# Side-chain substitutions in a minibinder against a FecR domain protein

The target is the FecR protein domain-containing protein from Filimonas zeae.

Target sequence: MFTSCSQPGFAYKGKIPRPVKNITLNDSSSVWLQKDTRITTADAYPQKRELEIDGDLFMDVPDNSTPLIIRTRLLKLTVNGKAAFRVIAFAKEDGEEVQVINGHILVDKNYESPFNEQDTLRNNQMVMINKTIDLMEKEKFDATDLAAWRAALK

Starting binder sequence: DRRPSVSLTLTVPVDEEALRAGNEEALEVQREAYREIREAWREVRASGARDGRLEVRLGGDRLVLENMSWSEAFRAVVSFLLRFVRRLLQ

In silico complex, binder last:
Amino acid sequence: MFTSCSQPGFAYKGKIPRPVKNITLNDSSSVWLQKDTRITTADAYPQKRELEIDGDLFMDVPDNSTPLIIRTRLLKLTVNGKAAFRVIAFAKEDGEEVQVINGHILVDKNYESPFNEQDTLRNNQMVMINKTIDLMEKEKFDATDLAAWRAALK
Amino acid sequence: DRRPSVSLTLTVPVDEEALRAGNEEALEVQREAYREIREAWREVRASGARDGRLEVRLGGDRLVLENMSWSEAFRAVVSFLLRFVRRLLQ
Repeated sequence: MFTSCSQPGFAYKGKIPRPVKNITLNDSSSVWLQKDTRITTADAYPQKRELEIDGDLFMDVPDNSTPLIIRTRLLKLTVNGKAAFRVIAFAKEDGEEVQVINGHILVDKNYESPFNEQDTLRNNQMVMINKTIDLMEKEKFDATDLAAWRAALK
Repeated sequence: DRRPSVSLTLTVPVDEEALRAGNEEALEVQREAYREIREAWREVRASGARDGRLEVRLGGDRLVLENMSWSEAFRAVVSFLLRFVRRLLQ
């Protein structure tokens, strides 16, 4: 039996699970993936800064003059500059959400809709969407718990 | 904790004929119902109450929001509306 010493300092006590994988993209973005999560970059990434997400992940995106385009089943996100945010967007589910600690993220629907609900997420804001009633809502987001979870990661 | 408890009851009027049409008009009715509930929930949360509670009545159906995050409330309200519409169309 043995104990890994790399984790004695994980002090987070909330309900967000510890991620199952951490990767660094070729634009230096850090990504922490939860279970059953897939991220797919464009063939020419990072020259073409586009990717797709199916699942639950957190991104820490460094400053960059080229916007990062992220697509989920229901959302298109345009990340302008430095940002730290969580995307919960399982393709099998009827709803998705994005939780922003800091950054500037333009949010659009990634499907044809008669309702024009485009919005911008800034610090401590979130968006929730449901496909069946075709509704996207922005709200204030208390990022304290998410930030504590993030701080507890290496 | 010296903060008062707040309990509100909201009755949401809906155009059931519009809902039975099953088109964009039905979506707009559902979206308006959602917004009315959200506004009431915002009032409860803004009250500063220790134990804020919102009971929603829509037709013969009831939903209670209590001790919920925005994510939880959003999902609960959407599910409630979808269940109501499903029952109405039977």

All structures and binding outcomes here are computed predictions, and none has been measured experimentally.

## 1. Ala21Arg + Gln30Met + Val78Ile

This mutant is annotated as affinity-enhancing in the prediction. On binder helix 2, Gln30 only grazes target Ile133, whereas Met30 packs against it. On helix 3, Ile78 keeps valine's contacts with target Asn130 and Ile133, while position 21 in helix 1 stays clear of the target. Better nonpolar cover for Ile133 is a plausible cause, though the substitutions are not separated. All three are carried forward as the working design.

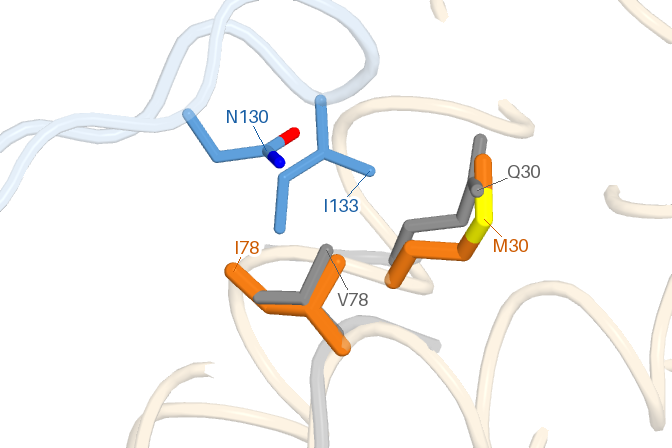
Val78Ile and Gln30Met beside target Asn130 and Ile133, with old side chains gray, new ones orange and target residues blue. These views use one predicted model apiece and draw its polar contacts as dashes; a bond that most other predictions lack is treated as absent in the text.

## 2. Ile78Met

Today's prediction for Ile78Met is reduced binding. Methionine still reaches target Asn130 and Ile133, but binder Arg35 loses its salt bridges to target Glu117 and Glu137. The site may prefer a compact, branched side chain to a flexible one. Ile78 stays.

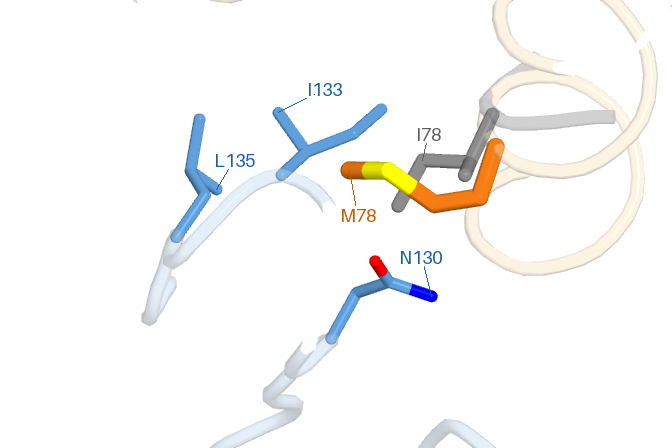
Ile78Met with target Asn130, Ile133 and Leu135.

## 3. Gly52Lys

With the working design as the baseline, Gly52Lys raises predicted affinity. Neither residue at this position in binder strand 2 makes a lasting target contact, so the interface does not explain the gain. Lysine may suit a strand better than glycine does. Lys52 joins the working design.

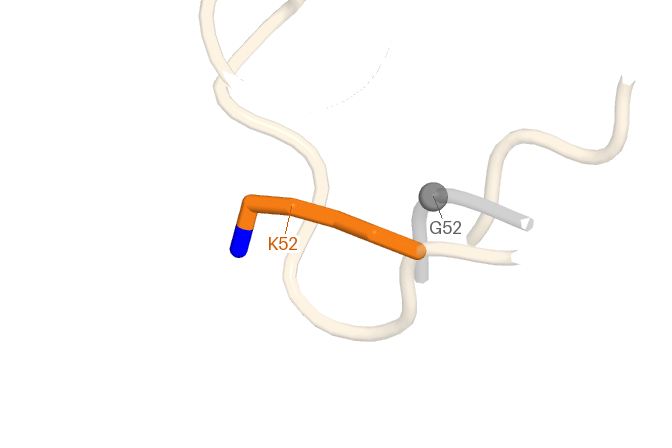
Gly52Lys, with no target residue near enough to draw.

## 4. Leu27Val + Arg35Asn

This mutant is predicted to be affinity-lowering. On binder helix 2, Leu27 spans target Phe115 and Ile133, but the shorter valine reaches only Ile133. Asn35 gives up arginine's salt bridges to target Glu117 and Glu137 and merely brushes Leu135. Either loss could matter, and neither substitution is kept.

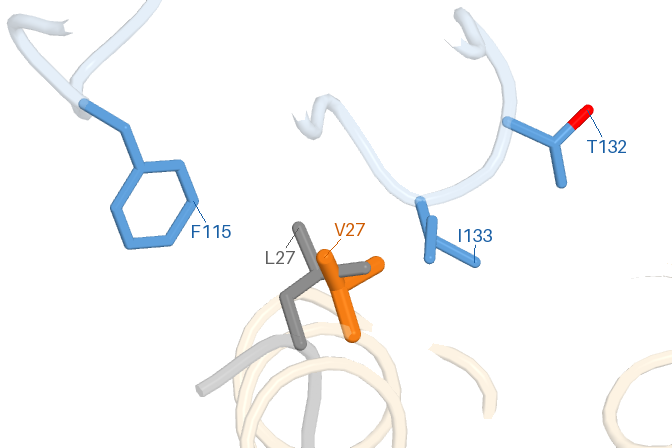
Leu27Val with target Phe115, Thr132 and Ile133.

## 5. Arg31Tyr + Trp70Tyr

The predicted call on Arg31Tyr + Trp70Tyr is sharply reduced binding. On helix 2, Tyr31 keeps arginine's packing on target Phe115 and Leu135 and hydrogen-bonds to the target backbone, but cannot form the salt bridge to Glu117. Binder Leu27 and Met30 lose target Ile133, suggesting that the ring disturbs its neighbors. On helix 3, Tyr70 retains tryptophan's partners, target Met128 and Glu139, though it may share the blame. Both are dropped.

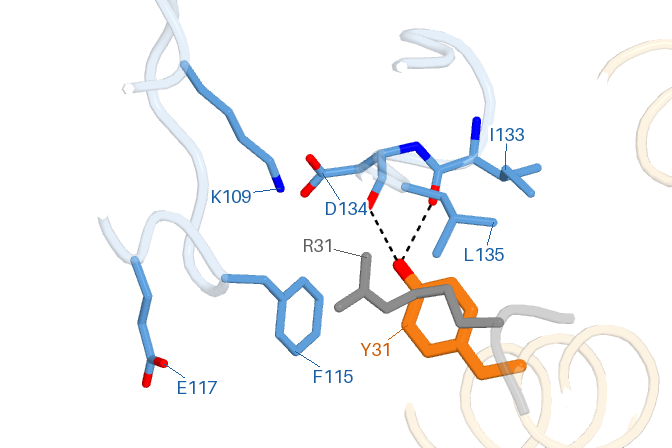
Arg31Tyr with target Lys109, Phe115, Glu117 and Ile133 through Leu135.

## 6. Pro4Glu

Against the working design, Pro4Glu keeps predicted affinity near baseline. This binder loop position has no persistent target contact before or after, which fits the neutral result. Pro4 stays.

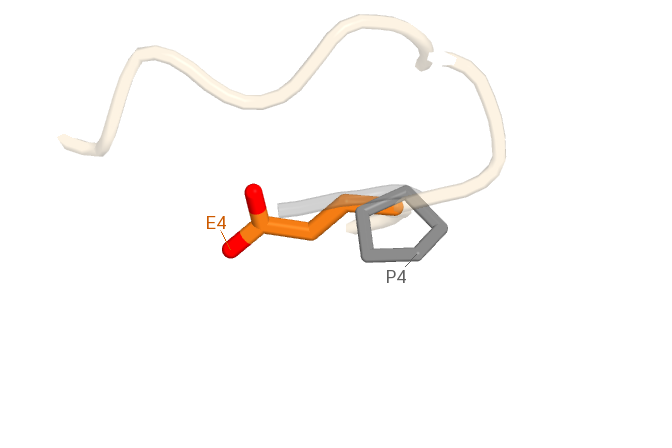
Pro4Glu, with no target residue within drawing range.

## 7. Arg31Trp + Arg42Trp

This mutant is annotated as strongly affinity-lowering in the prediction. Trp31 packs on target Phe115 and Leu135 but loses the Glu117 salt bridge, and binder Leu27 comes off Phe115. Further along helix 2, Trp42 lies against target Glu139, where arginine pairs with its charge. Bulky neutral rings seem poor replacements beside these acids. Neither is kept.

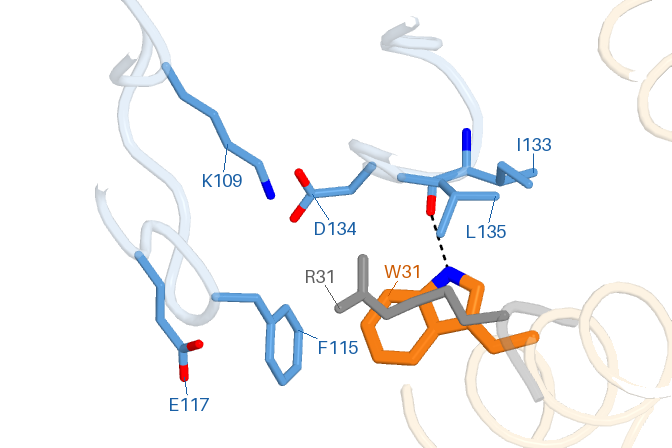
Arg31Trp with target Lys109, Phe115, Glu117 and Ile133 through Leu135.

## 8. Met30Ala + Arg75Met

Today's prediction for Met30Ala + Arg75Met is much weaker binding. Ala30 is too short to reach target Ile133, and binder Leu27 also loses Ile133 and Phe115. On helix 3, uncharged Met75 forfeits the salt bridge to target Glu97. The cost cannot be divided between lost packing and lost charge pairing. The working design stands.

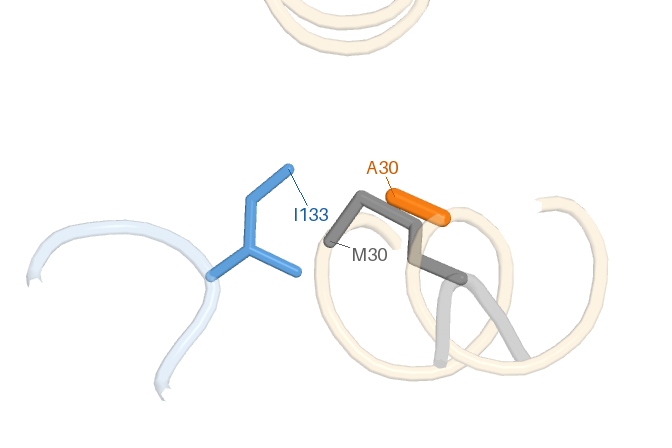
Met30Ala with target Ile133.

## 9. Arg31Gln + Trp41Met

Relative to the working design, Arg31Gln + Trp41Met raises predicted affinity. Gln31 still packs on target Phe115 and Leu135, and hydrogen-bonds to the backbone of Ile133 as well as Asp134. It gives up the Glu117 salt bridge but removes a positive charge near target Lys109. A slim, neutral amide may suit this mixed-charge site. Position 41 on helix 2 makes no lasting target contact, yet could contribute through the binder's fold. Both are carried forward.

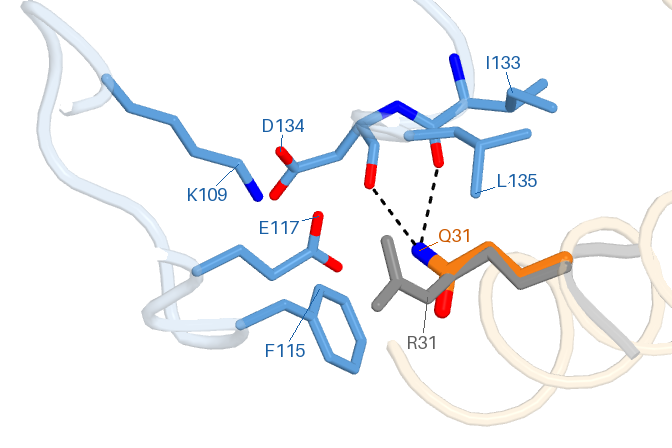
Arg31Gln with target Lys109, Phe115, Glu117 and Ile133 through Leu135.

## 10. Gln31Arg + Trp70Phe

This mutant is modelled as affinity-lowering. Arg31 regains the salt bridge to target Glu117, but again sits near Lys109 and loses the backbone hydrogen bond to Ile133. Phe70 covers target Met128 and Glu139 with a smaller ring. The result is consistent with a preference for Gln31, although the ring change could also account for it. Both are dropped.

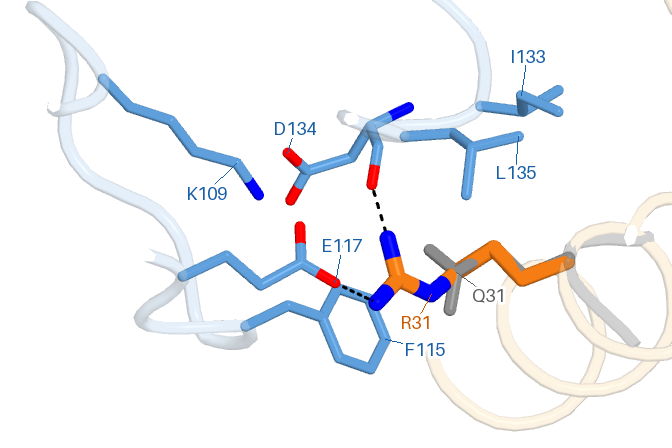
Gln31Arg with target Lys109, Phe115, Glu117 and Ile133 through Leu135.

## 11. Met30Arg + Ser71Ala

The predicted call on Met30Arg + Ser71Ala is greatly reduced binding. Arg30 still packs on target Ile133, but brings charge to a nonpolar contact. On helix 3, Ala71 lacks the hydroxyl that hydrogen-bonds to target Glu97. The binder shifts and its Arg35 salt bridges break, so either original residue may help hold the pose. Neither substitution is kept.

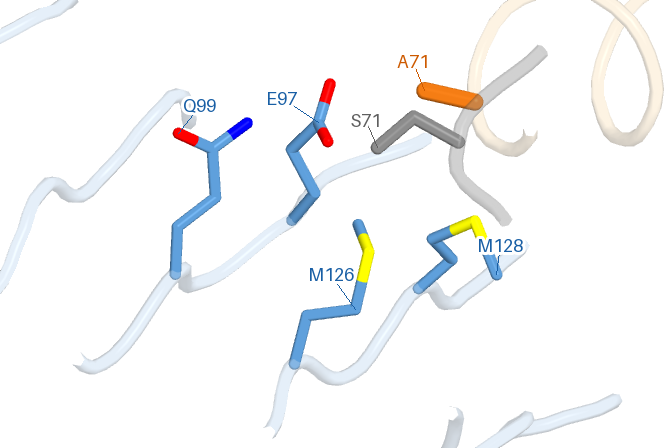
Ser71Ala with target Glu97, Gln99, Met126 and Met128.

## 12. Leu27Glu + Ser71Gly

With the working design as the baseline, this mutant lowers predicted affinity steeply. Glu27 abandons target Phe115 and Ile133, a hydrophobic surface ill suited to a carboxylate. Gly71 loses the hydrogen bond to target Glu97 and may also loosen helix 3. The pose moves, and binder Glu24 and Glu28 leave Phe115. Both substitutions are dropped.

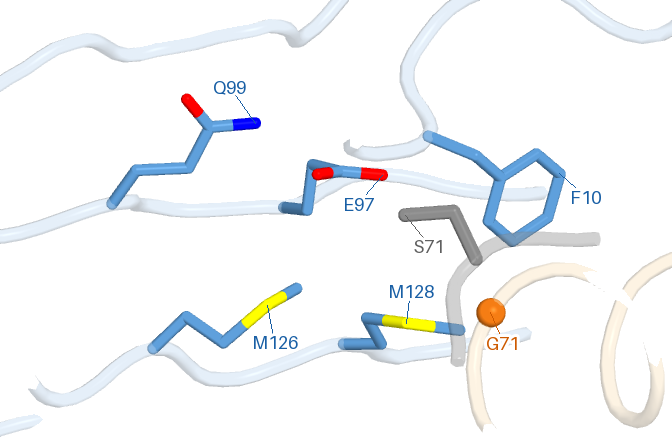
Ser71Gly with target Phe10, Glu97, Gln99, Met126 and Met128.

## 13. Met30Leu + Gln31Glu + Phe74Trp

This mutant is predicted to be strongly affinity-lowering. Leu30 and Glu31 both lose their hold on the target as the binder repositions. On helix 3, Trp74 keeps phenylalanine's partners, target Met128, Ile129, Asn130, Leu135 and Glu137. Its extra bulk might pry helix 2 away, or the changes on that helix might suffice. None is kept.

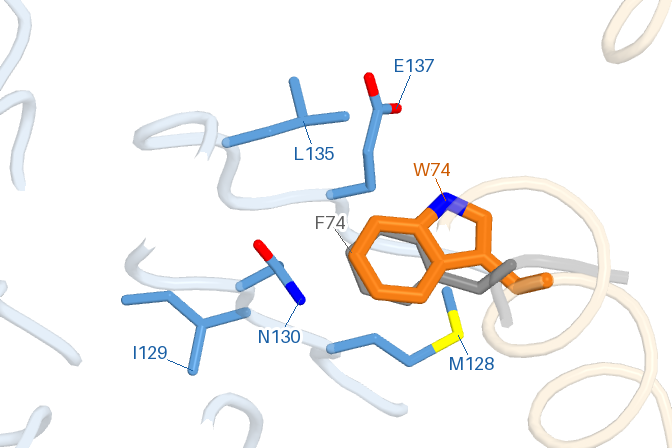
Phe74Trp with target Met128, Ile129, Asn130, Leu135 and Glu137.

## 14. Arg38Met

Today's prediction for Arg38Met is reduced binding. On helix 2, Arg38 forms a salt bridge with target Glu137 and packs on Glu139, while methionine holds neither. Binder Phe74 also loses target Leu135 and Glu137. This lone substitution suggests that the acidic strand needs positive charge as well as reach. Arg38 stays.

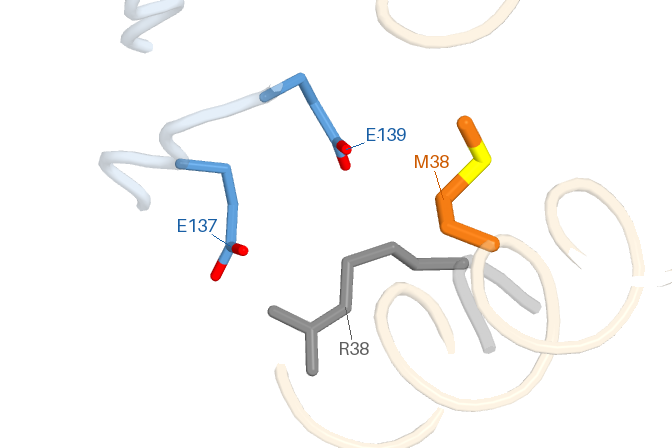
Arg38Met with target Glu137 and Glu139.

## 15. Gln31Glu + Asn67Tyr

Against the working design, Gln31Glu + Asn67Tyr lowers predicted affinity by a large margin. Glu31 keeps target Leu135 but cannot donate the amide's hydrogen bonds to the target backbone, and its charge sits near target Glu117 and Glu137. In a binder loop, Tyr67 loses the backbone hydrogen bond to target Lys13. The pose shifts, plausibly in part through repulsion. Both are dropped.

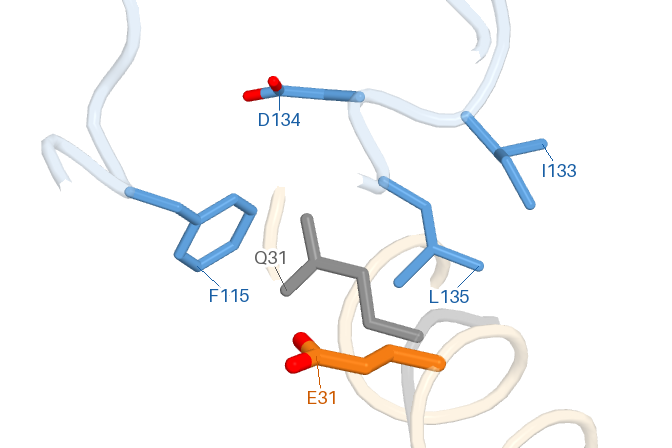
Gln31Glu with target Phe115, Ile133, Asp134 and Leu135.

## 16. Tyr34Phe + Arg42Lys

This mutant is annotated as affinity-lowering in the prediction. On helix 2, Phe34 preserves tyrosine's packing on target Leu135 and Glu137. Lys42 hardly reaches target Glu139, and binder Arg38 takes up that salt bridge. Arginine's longer reach may matter, though the missing tyrosine hydroxyl could too. The working design stands.

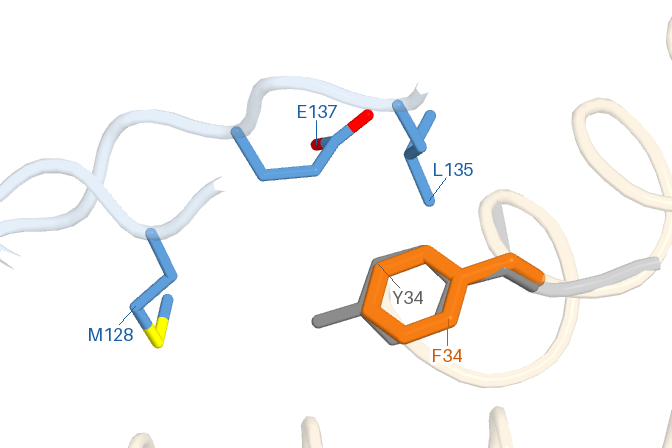
Tyr34Phe with target Met128, Leu135 and Glu137.

## 17. Glu28Met + Glu72Leu

The predicted call on Glu28Met + Glu72Leu is essentially unchanged binding. On helix 2, Met28 packs on target Phe115 as glutamate does. On helix 3, Leu72 loses the salt bridge to target Lys13. That bridge may be dispensable, or the two effects may cancel. Neither substitution is adopted.

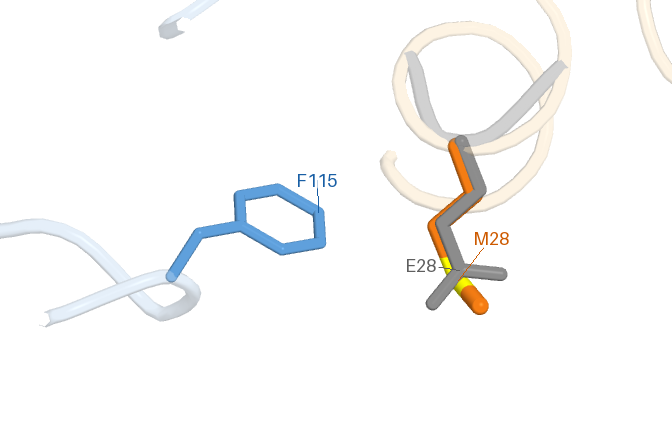
Glu28Met with target Phe115.

## 18. Glu66Asp + Trp70Tyr + Phe74Ile

Compared with the working design, this mutant has far lower predicted affinity. Ile74 retains only target Met128 from phenylalanine's broad footprint. In a shifted pose, Tyr70 leaves target Glu139 for Phe10, Ala11 and Tyr12, and binder Ser71 loses target Glu97. Position 66 in strand 3 remains out of contact. Shrinking both helix 3 aromatics probably unseats the binder. None is kept.

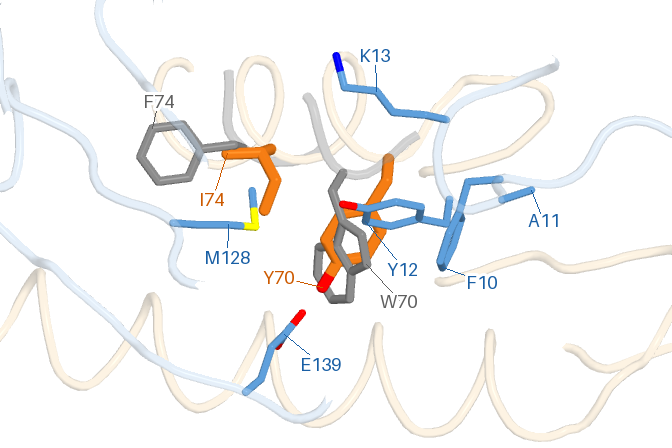
Trp70Tyr and Phe74Ile, with the old binder laid onto the new pose, beside target Phe10 through Lys13, Met128 and Glu139.

## The resulting design

The best design carries Ala21Arg + Gln30Met + Arg31Gln + Trp41Met + Gly52Lys + Val78Ile. It is predicted to bind far better than the starting binder, with a confidently modelled interface.

Final binder sequence: DRRPSVSLTLTVPVDEEALRRGNEEALEVMQEAYREIREAMREVRASGARDKRLEVRLGGDRLVLENMSWSEAFRAVISFLLRFVRRLLQ

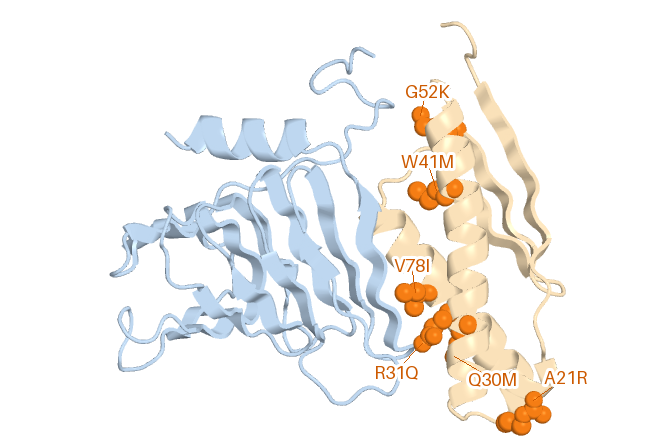
The whole final complex, with the target pale blue, the binder pale orange and side chains that differ from the start as orange spheres.

## What the predictions favor

Binder helices 2 and 3 carry the interface. Around target Phe115, Thr132 and Ile133, the predictions favor nonpolar side chains with enough reach: Leu27, Met30, Ile78 and Leu82. Over the target strands they favor aromatics, with Trp70 on Met128, Tyr34 on Leu135 and Phe74 spanning both. Position 31 does best as glutamine, which packs while hydrogen-bonding to the target backbone.

The target's acids call for matching partners: Arg35 for Glu117 and Glu137, Arg38 for Glu137, Arg42 for Glu139, and Arg75 and the Ser71 hydroxyl for Glu97. Among interface positions, only Ile78 and Arg38 are tested alone, so the other preferences are less certain. Positions without target contacts can also matter, as Lys52 shows.

The predictions argue against acids or large rings at 31, charged or shortened side chains at 27 and 30, methionine at 78, smaller rings at 70, resizing Phe74, and removing the groups that pair with the target's glutamates at 35, 38, 42, 71 and 75.